# Fitting a helical minibinder to a DUF4376 domain

The target is a DUF4376 domain-containing protein, shown here as a sequence that may be just one of its domains.

Target sequence: MKYFKNPTGEVYAFEADGSQDDLITDEFVAMTSDEIDRHINPQNYLSDEEKEQLRLAQFKSLTRRQLKLALLENNLLETVEQTINVIEDPIMKTRIQIEYNESERFERTNESVQFMLGILNLSTEQVDDLWQYAMTL

Starting minibinder, 73 residues: QRERRRRFEYDFLTSLARSLLRKFRHDPRKYRRLQDLLYAFERSRDDDDFYRKMRKLMQVIQELIEELRRRRQ

Computed backbone of the complex, before any changes:
Amino acid sequence: MKYFKNPTGEVYAFEADGSQDDLITDEFVAMTSDEIDRHINPQNYLSDEEKEQLRLAQFKSLTRRQLKLALLENNLLETVEQTINVIEDPIMKTRIQIEYNESERFERTNESVQFMLGILNLSTEQVDDLWQYAMTL
Amino acid sequence: QRERRRRFEYDFLTSLARSLLRKFRHDPRKYRRLQDLLYAFERSRDDDDFYRKMRKLMQVIQELIEELRRRRQ
Repeated sequence: MKYFKNPTGEVYAFEADGSQDDLITDEFVAMTSDEIDRHINPQNYLSDEEKEQLRLAQFKSLTRRQLKLALLENNLLETVEQTINVIEDPIMKTRIQIEYNESERFERTNESVQFMLGILNLSTEQVDDLWQYAMTL
Repeated sequence: QRERRRRFEYDFLTSLARSLLRKFRHDPRKYRRLQDLLYAFERSRDDDDFYRKMRKLMQVIQELIEELRRRRQ
């Protein structure tokens, strides 16, 4: 396949044997090898953020029991609960209490979980280790 | 996903910071430090500035929560 872009940046692929060359008008610009590779293999050009999210998705979810026991054994349980307890906004507090106390499972990718663990001043590596320990419980 | 995460982080941190401001209202040094960081965070200009100020605010928030926890012992 030969790859071209039109003026609006849309990608078109034509047969390499020339059978479609009369469809390649002057407005098309040939794509570079790098541009072609990015189009064909977008999975090889993930941002650092996208790579991190895929990595985090490999962790198994935790039950509420597993998460709380891991926090307890790392002396973090009281700090998490005090953080929630400090919230005075009743809507925000109730929302966080429901998520913390009523969720059956917690995902490593969950935005609330990642954010709360960040407040505990844990590095990404420390959170990974905590999670891996919790999975054994 | 990025905008939903930023919106949640903003709402949660500002709520938590305001709660801590009230709990430390009689400690002028800590109150002023937290107030200045919250003010700067609320006025972040772009995503990089937002996350830089967020990290500073989170660090102080964690310190103050630990102080409240120690006071209960």

The site is mostly helical. It includes the target's nonpolar Val86, Ile87, Met92, Ile96, Phe115 and Ile119, along with acidic Glu78 and Glu88. The binder meets it with its first and third helices. Nothing here was measured: all structures and effects on binding come from computation.

## 1. Position 13

The first candidate has glycine in place of Leu13, a first-helix residue resting against target Phe115. The mutation is predicted to strengthen binding, and the candidate becomes the current lead. Gly13 only grazes Phe115, while binder Leu16 gains contact with target Ile87. Glycine usually destabilizes helices, but losing bulk here may let the partners settle together more comfortably.

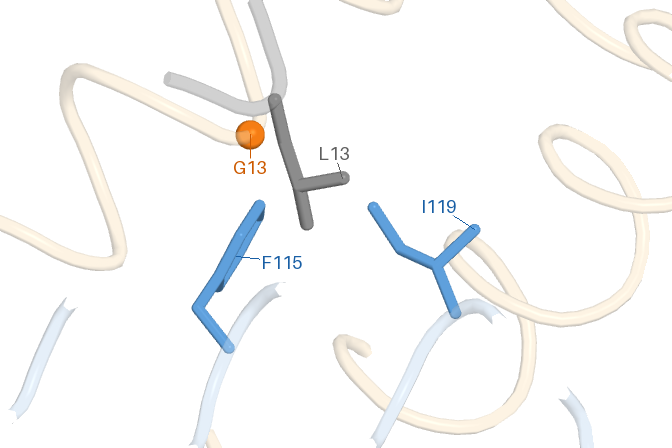
Glycine in place of Leu13 near target Phe115 and Ile119, with the old side chain gray, the new one orange and target residues blue. In every panel, a dashed line is a polar contact in that particular model; only those that persist from model to model count as bonds in the text.

## 2. Position 19

Tyrosine goes in place of Ser19, which touches target Val86 and Glu88 and hydrogen-bonds to the Glu88 backbone. This candidate is expected to be a much weaker binder. No reliable bound arrangement emerges, probably because the ring cannot fit where the first helix passes close to the target's loop.

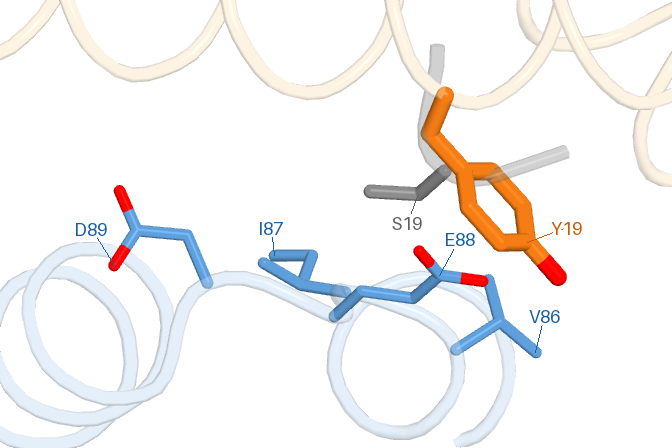
Tyrosine in place of Ser19, with target Val86, Ile87, Glu88 and Asp89.

## 3. Position 30

Arginine is tried in place of Lys30, a second-helix residue with no lasting target contact. The mutation is predicted to be harmless, though no gain, and the current lead stands. Arginine keeps the positive charge and likewise stays clear of the target.

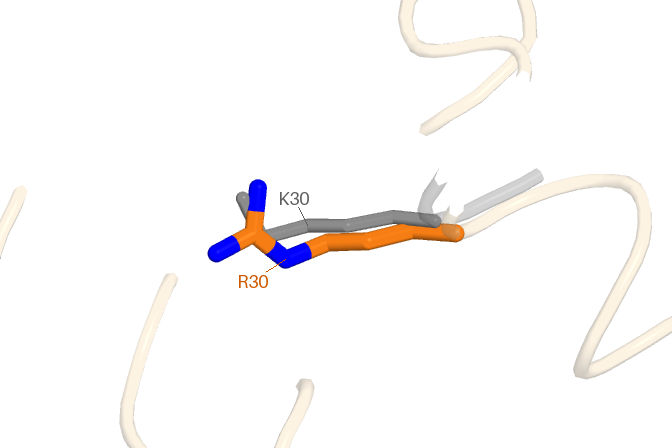
Arginine in place of Lys30, with no target residue near enough to draw.

## 4. Positions 2 and 8

This candidate has lysine in place of Arg2 and histidine in place of Phe8. Arg2 brushes target Glu49, while Phe8 lies against target Arg95, Ile96, Glu111 and Ser112. The modelled interaction gets weaker. Lys2 behaves much as arginine did; His8 keeps Glu111 and hydrogen-bonds to Ser112, but leaves Arg95 and Ile96. Lost nonpolar packing is a plausible cause, although neither mutation is tested alone.

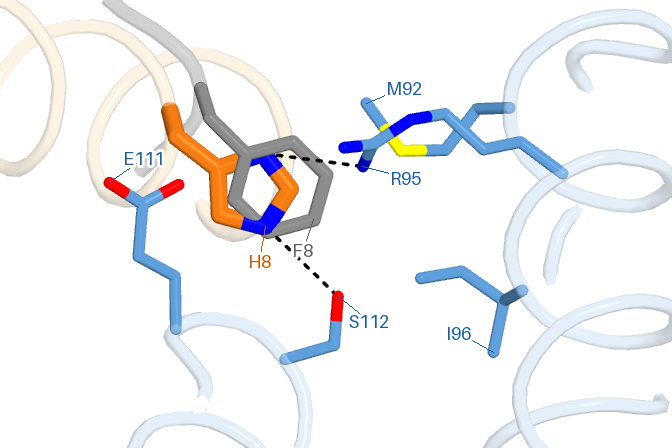
Histidine in place of Phe8, with target Met92, Arg95, Ile96, Glu111 and Ser112.

## 5. Position 16

Serine goes in place of Leu16, which sits against target Thr83, Ile87 and Phe115. This is expected to reduce affinity sharply. The complex can no longer be modelled with confidence, suggesting that a small polar side chain leaves a hydrophobic space unfilled.

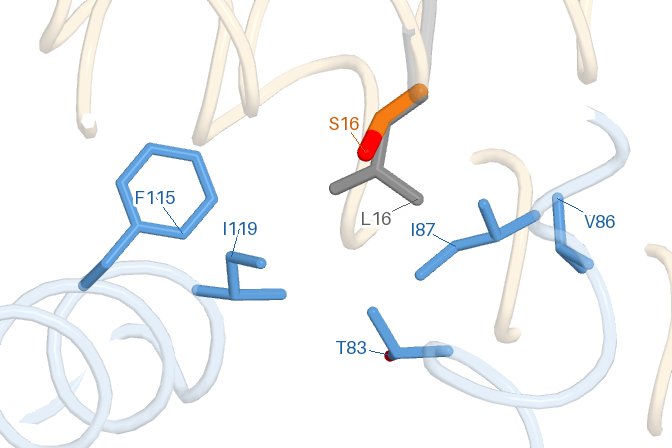
Serine in place of Leu16, overlaid on the earlier pose, with target Thr83, Val86, Ile87, Phe115 and Ile119.

## 6. Positions 6 and 66

Here serine stands in place of Arg6, which has no persistent target contact, and leucine in place of Glu66, which lightly touches target Thr79 from the third helix. The pair is predicted to weaken binding. Neither new residue engages the target, and binder Leu16 trades target Ile87 for Val86. The contacts do not reveal which mutation is responsible.

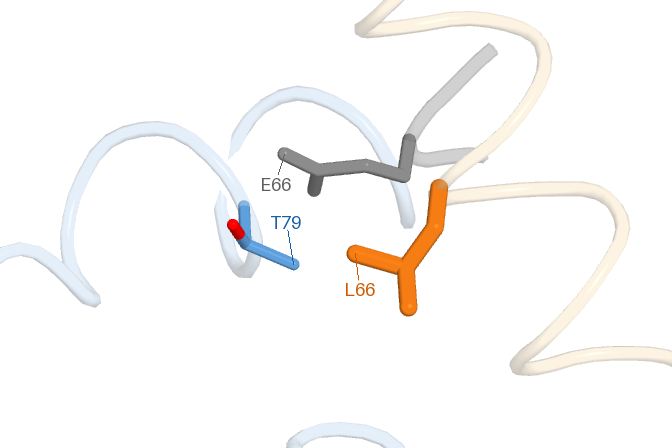
Leucine in place of Glu66, with target Thr79.

## 7. Position 58

Glutamine is tried in place of Met58, a third-helix residue lying on target Phe115 and Ile119. The modelled interaction gets much stronger, and this candidate becomes the current lead. Gln58 keeps both contacts, adds target Gly118 and hydrogen-bonds to the Phe115 backbone. Glutamine has about methionine's reach, so it probably preserves the packing while its amide anchors the helix.

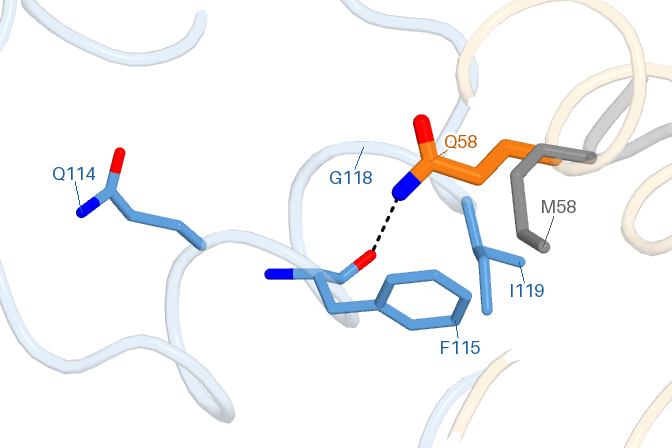
Glutamine in place of Met58, with target Gln114, Phe115, Gly118 and Ile119.

## 8. Position 58

The next candidate has valine in place of Gln58, the residue bonded to the backbone of target Phe115 and touching Gly118 and Ile119. The mutation is predicted to be very harmful. Val58 still meets Phe115 and Ile119, but the hydrogen bond and the Gly118 contact disappear. Both reach and a polar tip seem to matter.

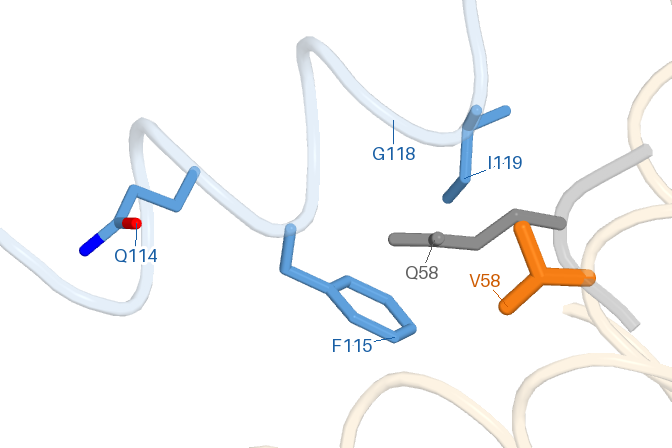
Valine in place of Gln58, with target Gln114, Phe115, Gly118 and Ile119.

## 9. Positions 19 and 20

Leucine goes in place of Ser19, and tyrosine in place of Leu20. Both old residues touch target Val86, and Ser19 also bonds to the backbone of target Glu88. A far weaker binder is expected, and no dependable pose is found. Crowding at position 19 would agree with the second candidate, but Tyr20 may contribute too.

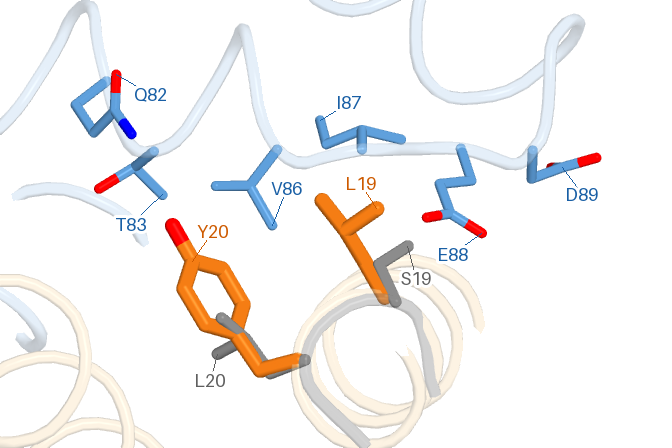
Leucine in place of Ser19 and tyrosine in place of Leu20, overlaid on the earlier pose, with target Gln82, Thr83 and Val86 through Asp89.

## 10. Position 16

Lysine is tried in place of Leu16, now nestled against target Thr83 and Ile87. This is predicted to weaken binding greatly, and the binder's placement becomes uncertain. Lysine is long enough, but burying its charge among nonpolar residues is probably costly.

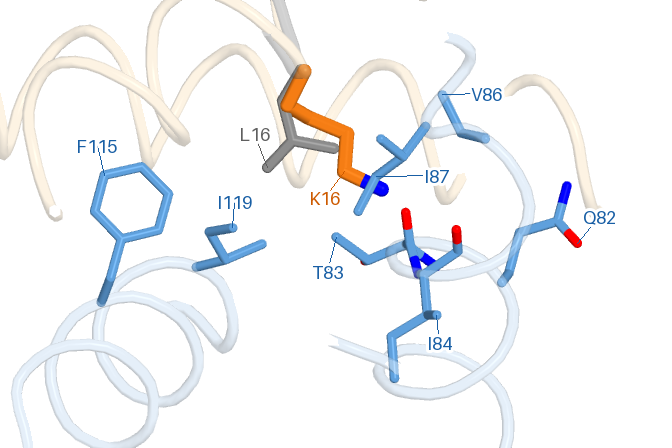
Lysine in place of Leu16, overlaid on the earlier pose, with nearby target residues including Thr83, Ile87 and Phe115.

## 11. Position 68

This candidate has histidine in place of Leu68, which skims target Gln82 and Val86 from the third helix. Predicted affinity is essentially unchanged, so the current lead stays. His68 is similarly peripheral. Hydrogen bonds from binder Arg69 to target Thr79 and binder Arg72 to target Gln82 vanish, apparently at little cost.

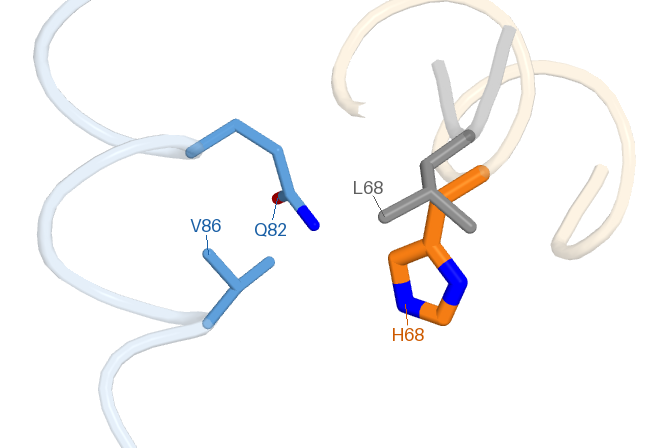
Histidine in place of Leu68, with target Gln82 and Val86.

## 12. Position 16

Glutamine goes in place of Leu16, the neighbor of target Thr83 and Ile87. The mutation is expected to reduce affinity severely, again leaving no trustworthy pose. Since small, charged and neutral amide side chains all fare badly, the likely requirement is nonpolar bulk.

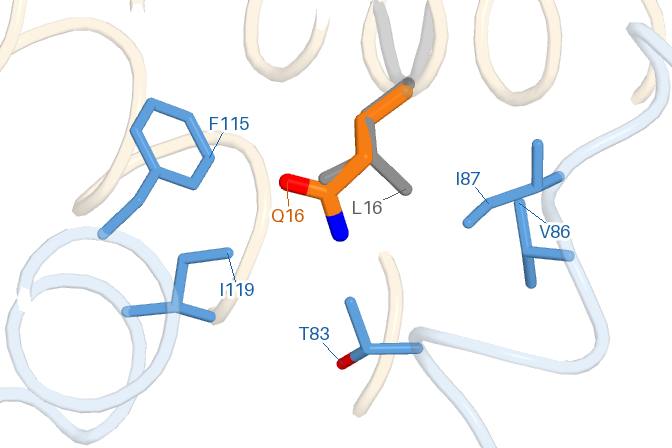
Glutamine in place of Leu16, overlaid on the earlier pose, with target Thr83, Val86, Ile87, Phe115 and Ile119.

## 13. Position 23

Tyrosine is tried in place of Lys23, a first-helix residue in glancing contact with target Val86 and Glu88. The modelled interaction gets much weaker. The binder adopts another pose, with Tyr23 against target Leu54 and Ala57. The light original contacts do not readily explain so large a change.

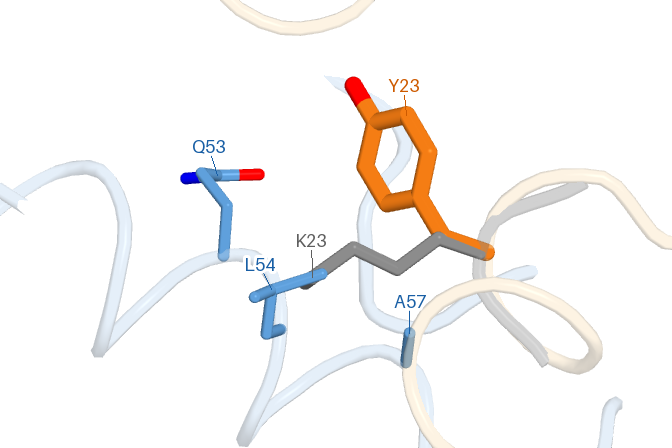
Tyrosine in place of Lys23, with the old binder overlaid on the new pose, near target Gln53, Leu54 and Ala57.

## 14. Position 12

Here histidine stands in place of Phe12, which sits among target Met92, Ile96, Phe115 and Met116. This is predicted to be strongly harmful. His12 retains all but Met116, while binder Phe8 pulls away from target Met92, Arg95 and Ile96. A smaller, more polar ring seems a poor match for this oily patch.

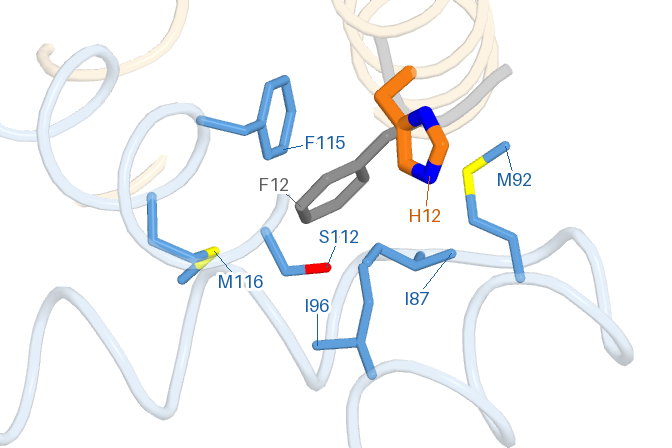
Histidine in place of Phe12, with target Ile87, Met92, Ile96, Ser112, Phe115 and Met116.

## 15. Position 19

Glycine goes in place of Ser19, which contacts target Val86 and bonds to the backbone of target Glu88. The mutation is expected to enhance affinity, making this candidate the current lead. Gly19 hardly contacts the target, but binder Ser15 now hydrogen-bonds to the Glu88 backbone, and binder Phe12 regains target Ile87. Removing the side chain probably lets the helix approach the loop, consistent with the poor showing of larger residues here.

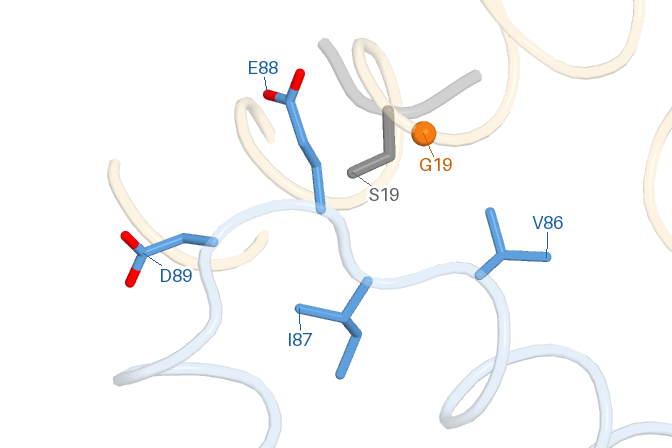
Glycine in place of Ser19, with target Val86, Ile87, Glu88 and Asp89.

## 16. Positions 62 and 69

This candidate has histidine in place of Gln62 and isoleucine in place of Arg69, both in the third helix. Gln62 touches target Ile119 and Asn121. Arg69 lies along target Glu78, Thr79 and Gln82, forming a salt bridge with Glu78 and a hydrogen bond with Thr79. The pair is predicted to strengthen binding and is carried forward. His62 keeps its neighbors and adds a hydrogen bond to the Ile119 backbone; Ile69 keeps the packing but gives up the polar links. Either mutation, or both, could account for the gain.

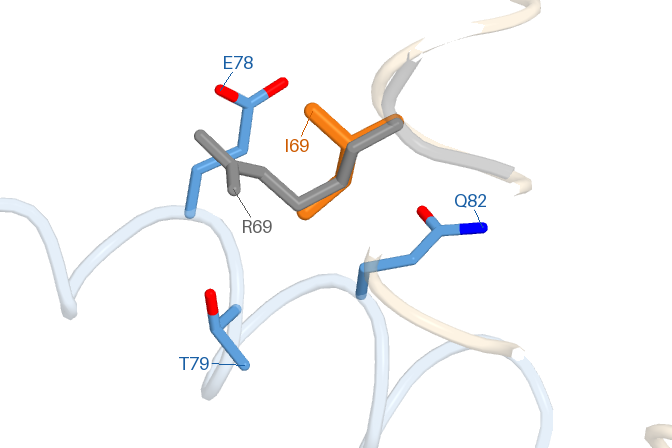
Isoleucine in place of Arg69, with target Glu78, Thr79 and Gln82.

## The resulting design

The best design overall carries Gly13, Gly19, Gln58, His62 and Ile69. Its interface is confidently modelled, and it is expected to be a much stronger binder than the starting design.

Final sequence: QRERRRRFEYDFGTSLARGLLRKFRHDPRKYRRLQDLLYAFERSRDDDDFYRKMRKLQQVIHELIEELIRRRQ

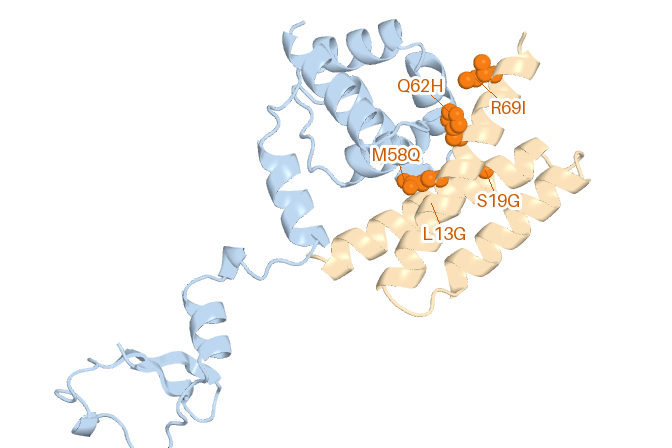
The final complex, with the target pale blue, the binder pale orange and side chains that differ from the start as orange spheres.

## What this target wants

The predictions favor a nonpolar core on the binder's first helix: Phe12 against target Met92, Ile96 and Phe115, Leu16 against target Thr83 and Ile87, and probably Phe8 beside them. Nearby they favor clearance, with glycine at binder positions 13 and 19.

On the third helix, they favor side chains that both pack and hydrogen-bond to the target's backbone. The clearest case is Gln58 at target Phe115. His62 does the same at target Ile119, though it is supported only together with Ile69, a pairing in which the salt bridge to target Glu78 appears dispensable.

The predictions argue against polar residues at binder positions 12 and 16, bulk at 19, tyrosine at 23, and a short nonpolar side chain such as valine at 58. Positions 30 and 68 tolerate the mutations tried, without predicted benefit.